User: The target is N-alpha-acetyltransferase 38, the NatC auxiliary subunit of Schizosaccharomyces pombe.

Target sequence: MENGEILLTSWLNRSVHIEIFDERKFIGKFLCTDREGAAILSNTTEYNKGFSRALGLVVIPGKHIKSFSVRA

Starting antibody Fv: VH: QVQLVQSGAEVKKPGASVKVSCKASGYTLRYDAIHWVRQAPGQGLEWVGWILPGFGLPFYAQKFRGRVTMTRDTSISTAYMELSRLRSDDTAVYYCARQNLGIHATLSGFDPWGRGTLVTVSS VL: QAVLTQPPSVSGAPGQRVTISCTGSSSDTIAGTPVHWYQQLPGTAPKLLIYENNKRPSGVPDRFSGSKSGTSASLAITGLQAEDEADYYCQSYDGSSDAIVFGGGTQLTVL

Expert: All structures and binding outcomes here are computed predictions, not measurements.

User: With each chain numbered sequentially, what does light-chain p.Gly32Arg do in the first trial?

Expert: Predicted binding is essentially unchanged, so the start remains the running best. Glycine in CDR-L1 only grazes target Ala54, and arginine does little more, brushing target Asn43 and Ala54. Its charge finds no partner on the target.

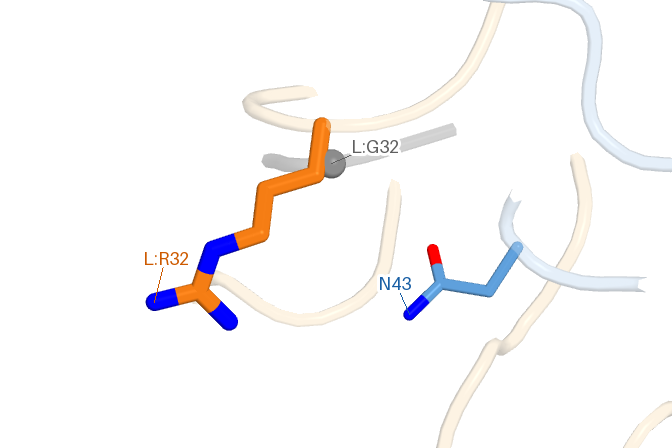
Light-chain p.Gly32Arg near target Asn43, with the old side chain gray, the new one orange and the target's residues blue. Only one of the repeated predictions is pictured each time, with dashes for its possible hydrogen bonds; the text follows the consensus of the predictions, so the two can differ.

User: What about heavy-chain p.Arg30Thr + light-chain p.Thr29Ile + p.Tyr93Trp?

Expert: The combination scores level with the start and is not kept. Heavy-chain Thr30 gives up a salt bridge to target Glu36, while light-chain position 29 makes no lasting contact either way. Light-chain Trp93 lies against target Ser42 and Leu57 as tyrosine does, trading Asn43 for Gly56.

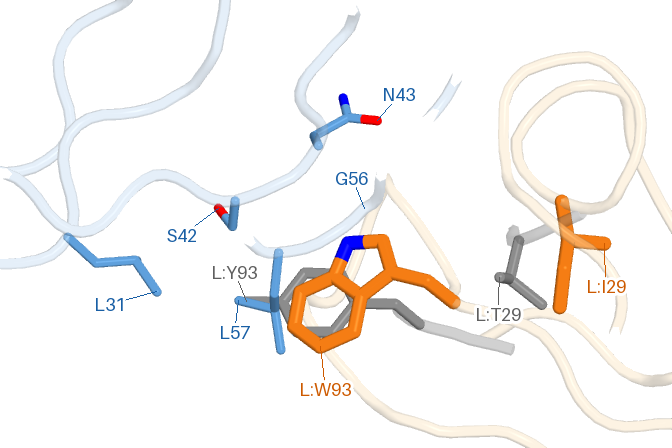
Light-chain p.Tyr93Trp + p.Thr29Ile with target Leu31, Ser42, Asn43, Gly56 and Leu57.

User: How does heavy-chain p.Leu101Phe fare?

Expert: It underperforms the start in silico. This CDR-H3 leucine rests on a hydrophobic stretch of the target, Leu57, Val58 and Val59. Phenylalanine keeps the backbone hydrogen bond to target Val59 but packs only against Leu57, suggesting that a flat ring fits here less well than a branched aliphatic chain.

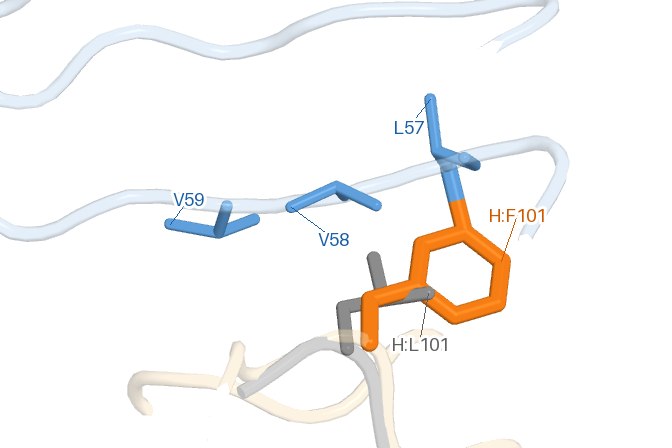
Heavy-chain p.Leu101Phe with target Leu57, Val58 and Val59.

User: And light-chain p.Gly95Gln?

Expert: Predicted binding is greatly improved, making this the running best. Glycine in CDR-L3 hardly reaches the target, whereas glutamine hydrogen-bonds to target Thr45 and leans on Ala54. The pose also shifts: heavy-chain Tyr31 gains a hydrogen bond and heavy-chain Arg30 a salt bridge, both to target Asp34. The benefit may owe as much to this repositioning as to glutamine's own contacts.

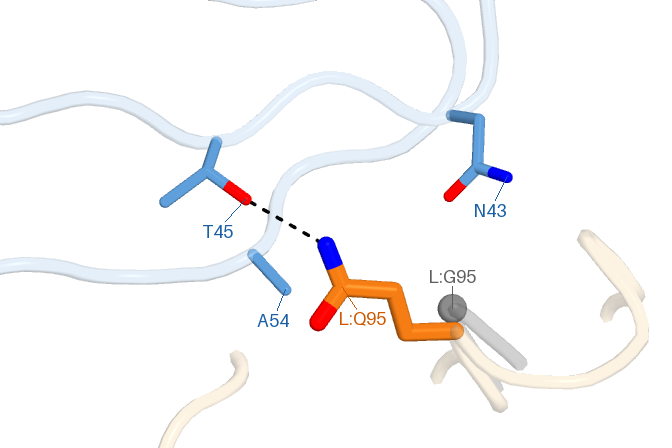
Light-chain p.Gly95Gln with target Asn43, Thr45 and Ala54, the old binder laid onto the new pose.

User: What does light-chain p.Thr33Ile do on that background?

Expert: It is predicted to weaken binding and is dropped. Both side chains touch target Ala54, but light-chain Gln95 loses that contact, and heavy-chain Leu107 and light-chain Tyr93 come away from target Leu55. The mutation may unsettle its neighbours.

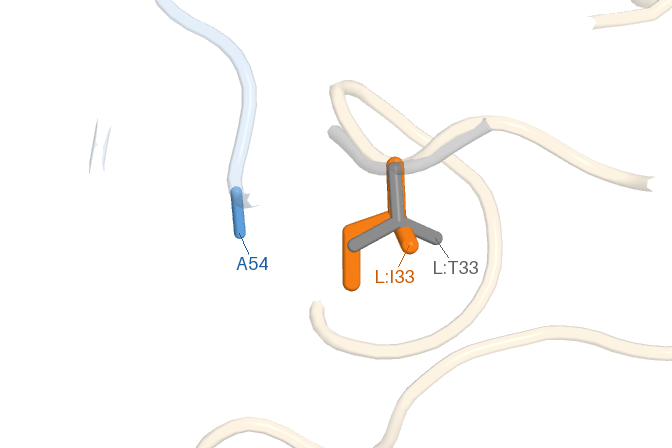
Light-chain p.Thr33Ile beside target Ala54.

User: How about heavy-chain p.Tyr31His + p.Leu101Tyr + light-chain p.Thr33Lys?

Expert: This scores below the running best. Heavy-chain His31 loses tyrosine's hydrogen bond to target Asp34 and its packing against Ala38 and Val59. Heavy-chain Tyr101 gains a backbone bond to target Val59 but leaves Leu57, while light-chain Lys33 stays on target Ala54. Either heavy-chain mutation could be costly, though the trial isolates none of the three.

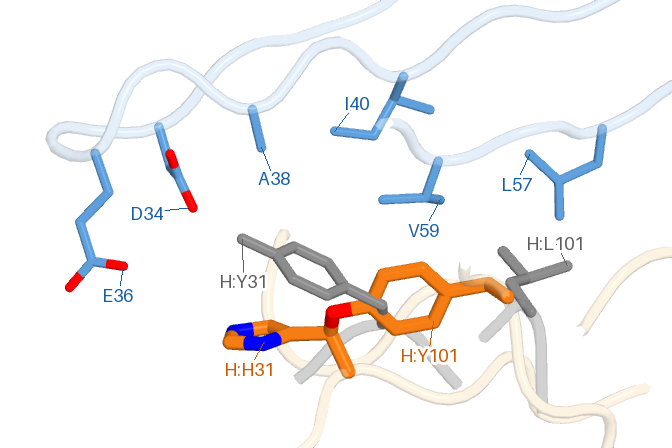
Heavy-chain p.Leu101Tyr + p.Tyr31His with target Asp34, Glu36, Ala38, Ile40, Leu57 and Val59.

User: What happens with light-chain p.Asp98Glu?

Expert: Predicted binding is sharply reduced. The CDR-L3 aspartate sits against target Asn43 and hydrogen-bonds to its backbone. Glutamate, a carbon longer, forms a salt bridge with target Lys29 instead, in a shifted pose where heavy-chain Tyr31 loses its bond to target Asp34. Since the charge is the same, reach seems to matter.

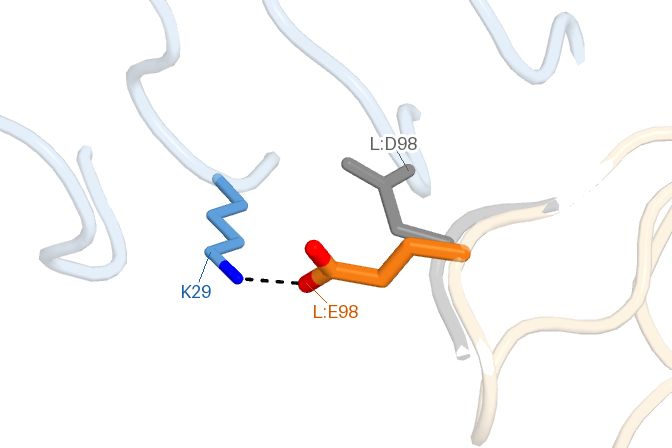
Light-chain p.Asp98Glu with target Lys29, the old binder laid onto the new pose.

User: And heavy-chain p.His104Phe + light-chain p.Gly32Asn + p.Thr33Ser?

Expert: The set scores far below the running best. Heavy-chain Phe104 meets target His64 as histidine does. Light-chain Asn32, however, loses the backbone hydrogen bond to target Ala54, light-chain Ser33 no longer rests on that alanine, and the pose moves. A loosened CDR-L1 is a plausible cause, but no single mutation can be blamed.

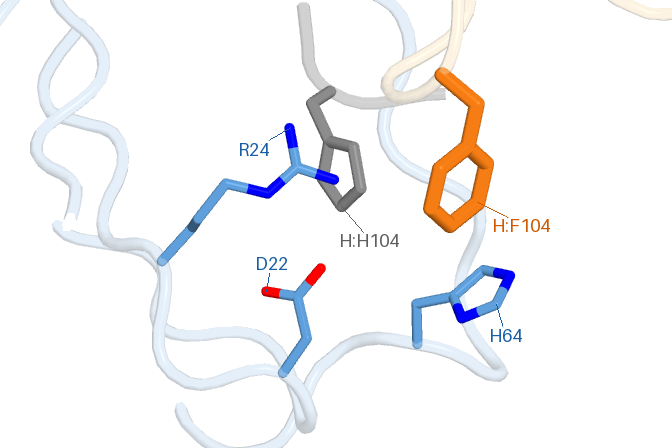
Heavy-chain p.His104Phe with target Asp22, Arg24 and His64, the old binder laid onto the new pose.

User: What comes of heavy-chain p.Phe55Val + light-chain p.Thr33Trp + p.Tyr93Asn?

Expert: Predicted binding is about the same, and the running best stands. Heavy-chain Val55 keeps target Asp34 and Ile40 but loses Cys32. Light-chain Asn93 only skims target Leu55 and Gly56, where tyrosine packs, while light-chain Trp33 spreads beyond target Ala54 to Asn43, Thr44 and Gly56. The gains and losses may cancel.

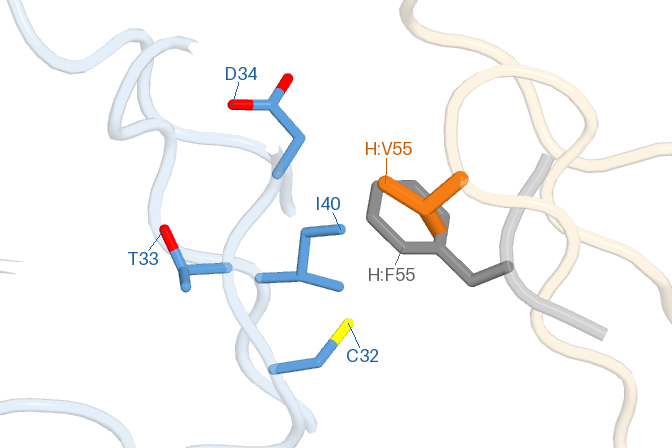
Heavy-chain p.Phe55Val with target Cys32, Thr33, Asp34 and Ile40.

User: What about heavy-chain p.Leu107Val?

Expert: It underperforms by a wide margin in silico. This CDR-H3 leucine reaches target Leu55, but the shorter valine has no lasting contact. The pose shifts and heavy-chain Tyr31 leaves target Asp34 and Ala38, so leucine's length may help hold the binder's orientation.

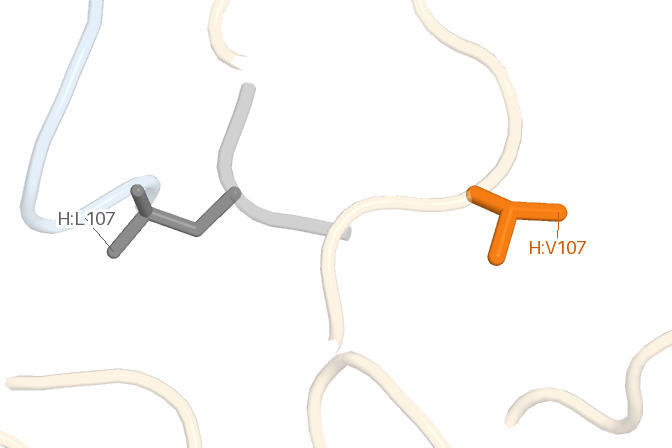
Heavy-chain p.Leu107Val, the old binder laid onto the new pose, with no target residue near enough to draw.

User: How does heavy-chain p.Gly102Gln + light-chain p.Gly32Arg + p.Gln95Gly compare?

Expert: It scores slightly above the running best, and all three mutations carry forward. Heavy-chain Gln102 only brushes target Val59 and Pro61, light-chain Arg32 keeps the backbone bond to target Ala54, and light-chain Gly95 surrenders glutamine's contacts with target Thr45 and Ala54. These local changes do not explain the gain. It may come from heavy-chain Leu101, which recovers target Val58 and its backbone bond to Val59.

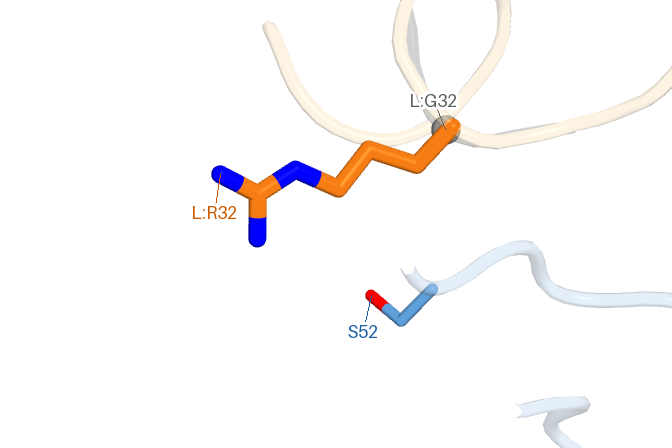
Light-chain p.Gly32Arg near target Ser52.

User: What does light-chain p.Pro34Asp do?

Expert: It is predicted to strengthen binding and joins the running best. Proline in CDR-L1 touches target Leu55, whereas aspartate lies against target Arg53 and forms a salt bridge with it. No contacts change elsewhere, so the charge pair is the likely reason.

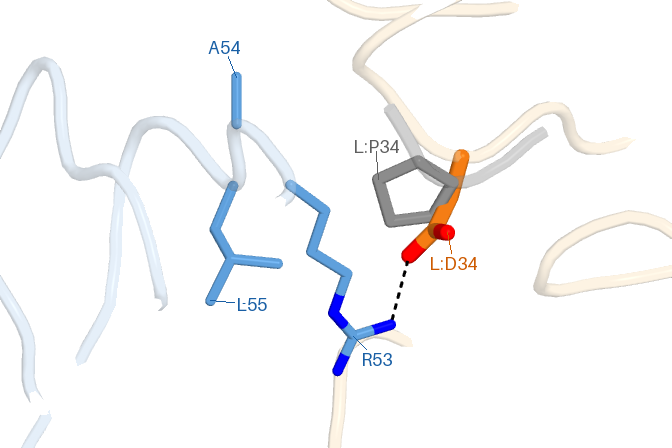
Light-chain p.Pro34Asp with target Arg53, Ala54 and Leu55.

User: And heavy-chain p.Phe55Lys?

Expert: Predicted binding is slightly reduced, so phenylalanine stays. Its ring, in CDR-H2, covers target Cys32, Asp34 and Ile40. Lysine keeps the first two and hydrogen-bonds to the backbone of target Thr33, which apparently does not quite repay the lost hydrophobic contact with Ile40.

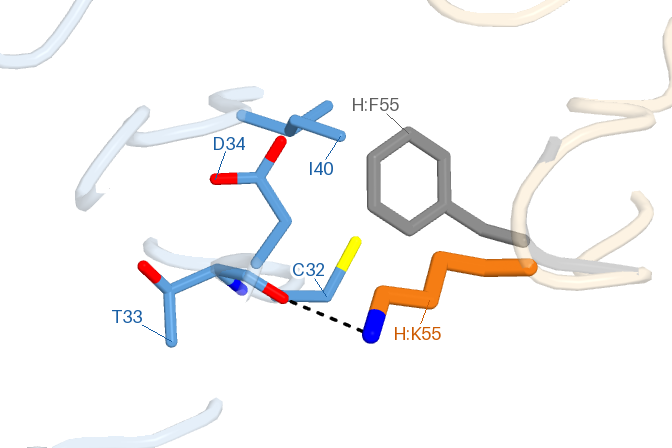
Heavy-chain p.Phe55Lys with target Cys32, Thr33, Asp34 and Ile40.

User: What about heavy-chain p.Ala33Trp + p.Gln102Phe + light-chain p.Tyr93Phe?

Expert: Together they are predicted to weaken binding greatly. Both heavy-chain rings add packing where there is little, Trp33 on target Ile40, Leu57 and Val59, and Phe102 on target Val59 and Pro61. Yet light-chain Phe93, lacking a hydroxyl, loses the hydrogen bond to target Asn43 and slides off Ala54 and Leu55. Heavy-chain Tyr31 also releases target Asp34. Added bulk may displace better contacts, though the individual effects cannot be separated.

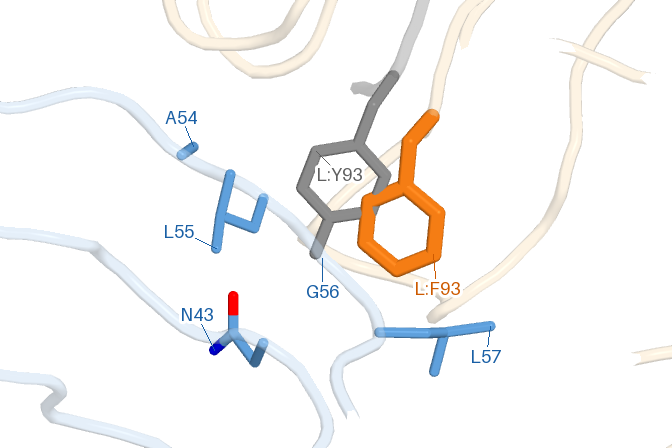
Light-chain p.Tyr93Phe with target Asn43, Ala54, Leu55, Gly56 and Leu57.

User: How does heavy-chain p.Phe55Trp fare?

Expert: It roughly matches the running best in silico and is not adopted. Tryptophan retains target Cys32 and Ile40 and trades Asp34 for Thr33, bonding to its backbone. The larger ring seems to fit without a net benefit, perhaps because light-chain Asp98 loses its bond to target Asn43.

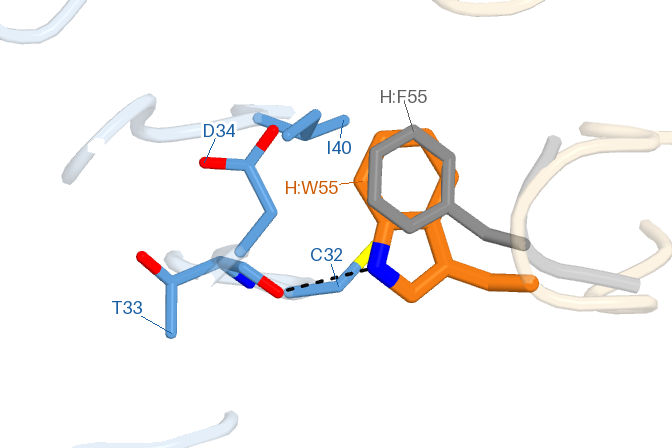
Heavy-chain p.Phe55Trp with target Cys32, Thr33, Asp34 and Ile40.

User: And heavy-chain p.Trp50Ile?

Expert: That mutation scores far below the running best. The CDR-H2 tryptophan presses against target Leu57, which isoleucine scarcely reaches, and heavy-chain Tyr31 loses target Asp34 and Ala38. Hydrophobicity alone seems insufficient here, and the broad ring may also brace nearby loops.

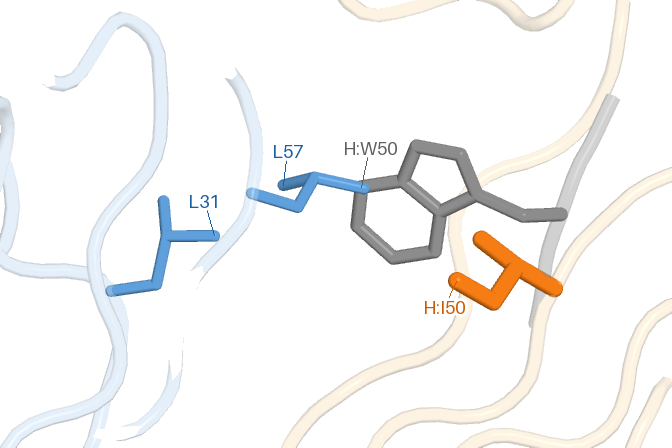
Heavy-chain p.Trp50Ile with target Leu31 and Leu57.

User: What happens with light-chain p.Gly95Leu?

Expert: Predicted binding hardly changes, so glycine stays. Leucine adds packing against target Ala54 where glycine merely grazes Asn43, but light-chain Asp98 loses its hydrogen bond to the backbone of target Asn43. One may offset the other.

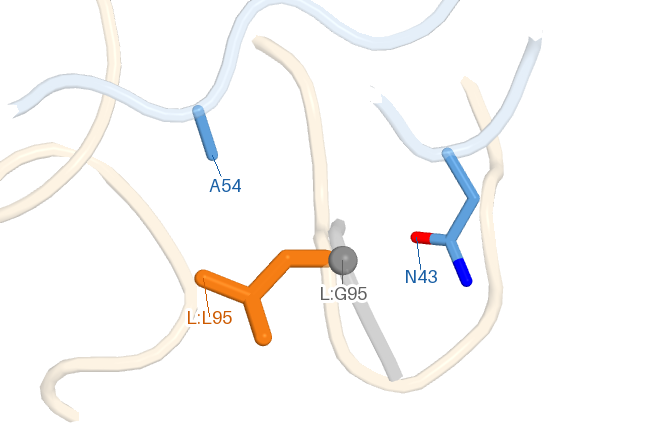
Light-chain p.Gly95Leu with target Asn43 and Ala54.

User: How about heavy-chain p.Phe55Leu + p.Gln102Gly + light-chain p.Thr33Ser?

Expert: The combination underperforms the running best in silico. Heavy-chain Leu55 holds target Ile40 but loses Cys32 and Asp34, and heavy-chain position 102 remains marginal. Light-chain Ser33 gains a hydrogen bond to the backbone of target Ala54. With heavy-chain Tyr31 also leaving target Asp34, thinner coverage of that patch may explain the drop.

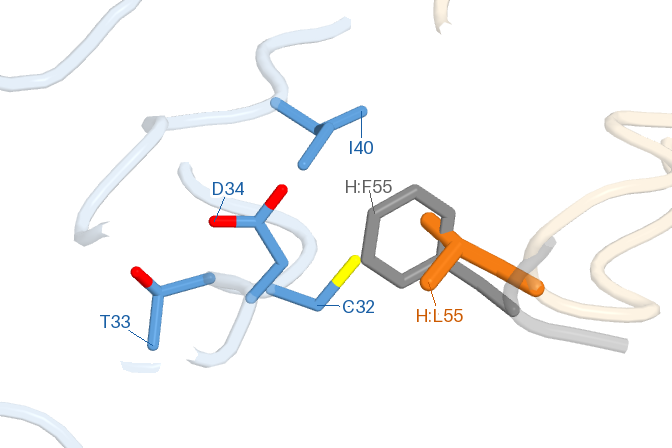
Heavy-chain p.Phe55Leu with target Cys32, Thr33, Asp34 and Ile40.

User: What does heavy-chain p.Leu57Trp + p.Thr106Asn + light-chain p.Gly95Thr do?

Expert: It scores about level with the running best and is not kept. Heavy-chain Trp57 retains target Leu31 and adds Leu12. Heavy-chain position 106 has no lasting contact either way, and light-chain Thr95 only skims target Asn43 and Ala54. The extra packing brings no evident advantage in this combination.

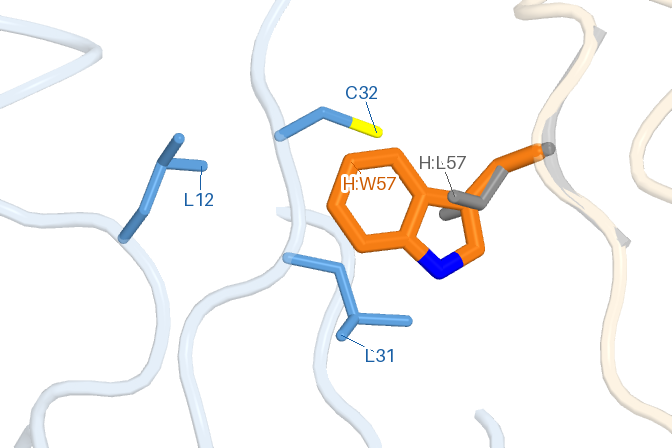
Heavy-chain p.Leu57Trp with target Leu12, Leu31 and Cys32.

User: Which design is best overall?

Expert: The one carrying heavy-chain p.Gly102Gln + light-chain p.Gly32Arg + p.Pro34Asp, whose predicted binding is far above that of the start. Light-chain position 95 is back to glycine.

Its sequence: VH: QVQLVQSGAEVKKPGASVKVSCKASGYTLRYDAIHWVRQAPGQGLEWVGWILPGFGLPFYAQKFRGRVTMTRDTSISTAYMELSRLRSDDTAVYYCARQNLQIHATLSGFDPWGRGTLVTVSS VL: QAVLTQPPSVSGAPGQRVTISCTGSSSDTIARTDVHWYQQLPGTAPKLLIYENNKRPSGVPDRFSGSKSGTSASLAITGLQAEDEADYYCQSYDGSSDAIVFGGGTQLTVL

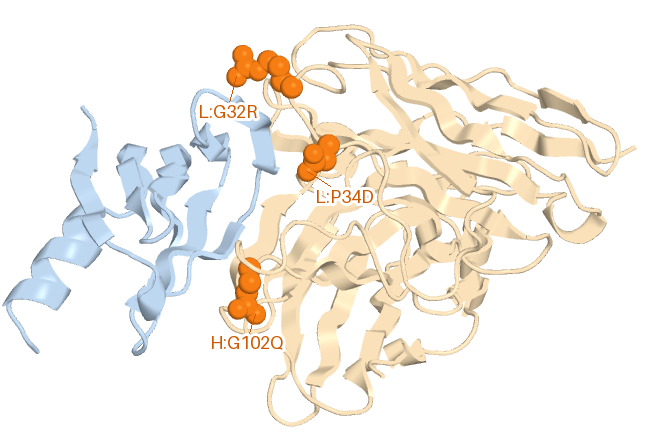
The whole final complex, with the target pale blue, the binder pale orange and side chains that differ from the start as orange spheres.

User: What does this target want from a binder?

Expert: The predictions favor a hydrophobic centre over target Leu57 to Ile60. That means a broad ring at heavy-chain Trp50, leucine rather than an aromatic at heavy-chain 101, and heavy-chain Ile103 against target Ile20, Phe26 and Ile60. Both CDR-H3 residues also pair their backbones with target Val59.

On one flank, they favor heavy-chain Tyr31 bonded to target Asp34, a bond absent in every large predicted drop, though also in a neutral trial. Heavy-chain position 55 suits phenylalanine or tryptophan spanning target Cys32 and Ile40.

On the other flank, they favor an acid at light-chain 34, joining light-chain Glu52 at target Arg53. Light-chain Tyr93 and Asp98 supply hydrogen bonds to target Asn43, and the backbone of light-chain 32 bonds to target Ala54. Light-chain position 95 depends on context: glutamine helps greatly in the starting design, but glycine suffices in the best one.

The predictions argue against shrinking heavy-chain Trp50 or Leu107, lengthening light-chain Asp98, placing isoleucine at light-chain 33, or adding bulk at the expense of the flanking hydrogen bonds.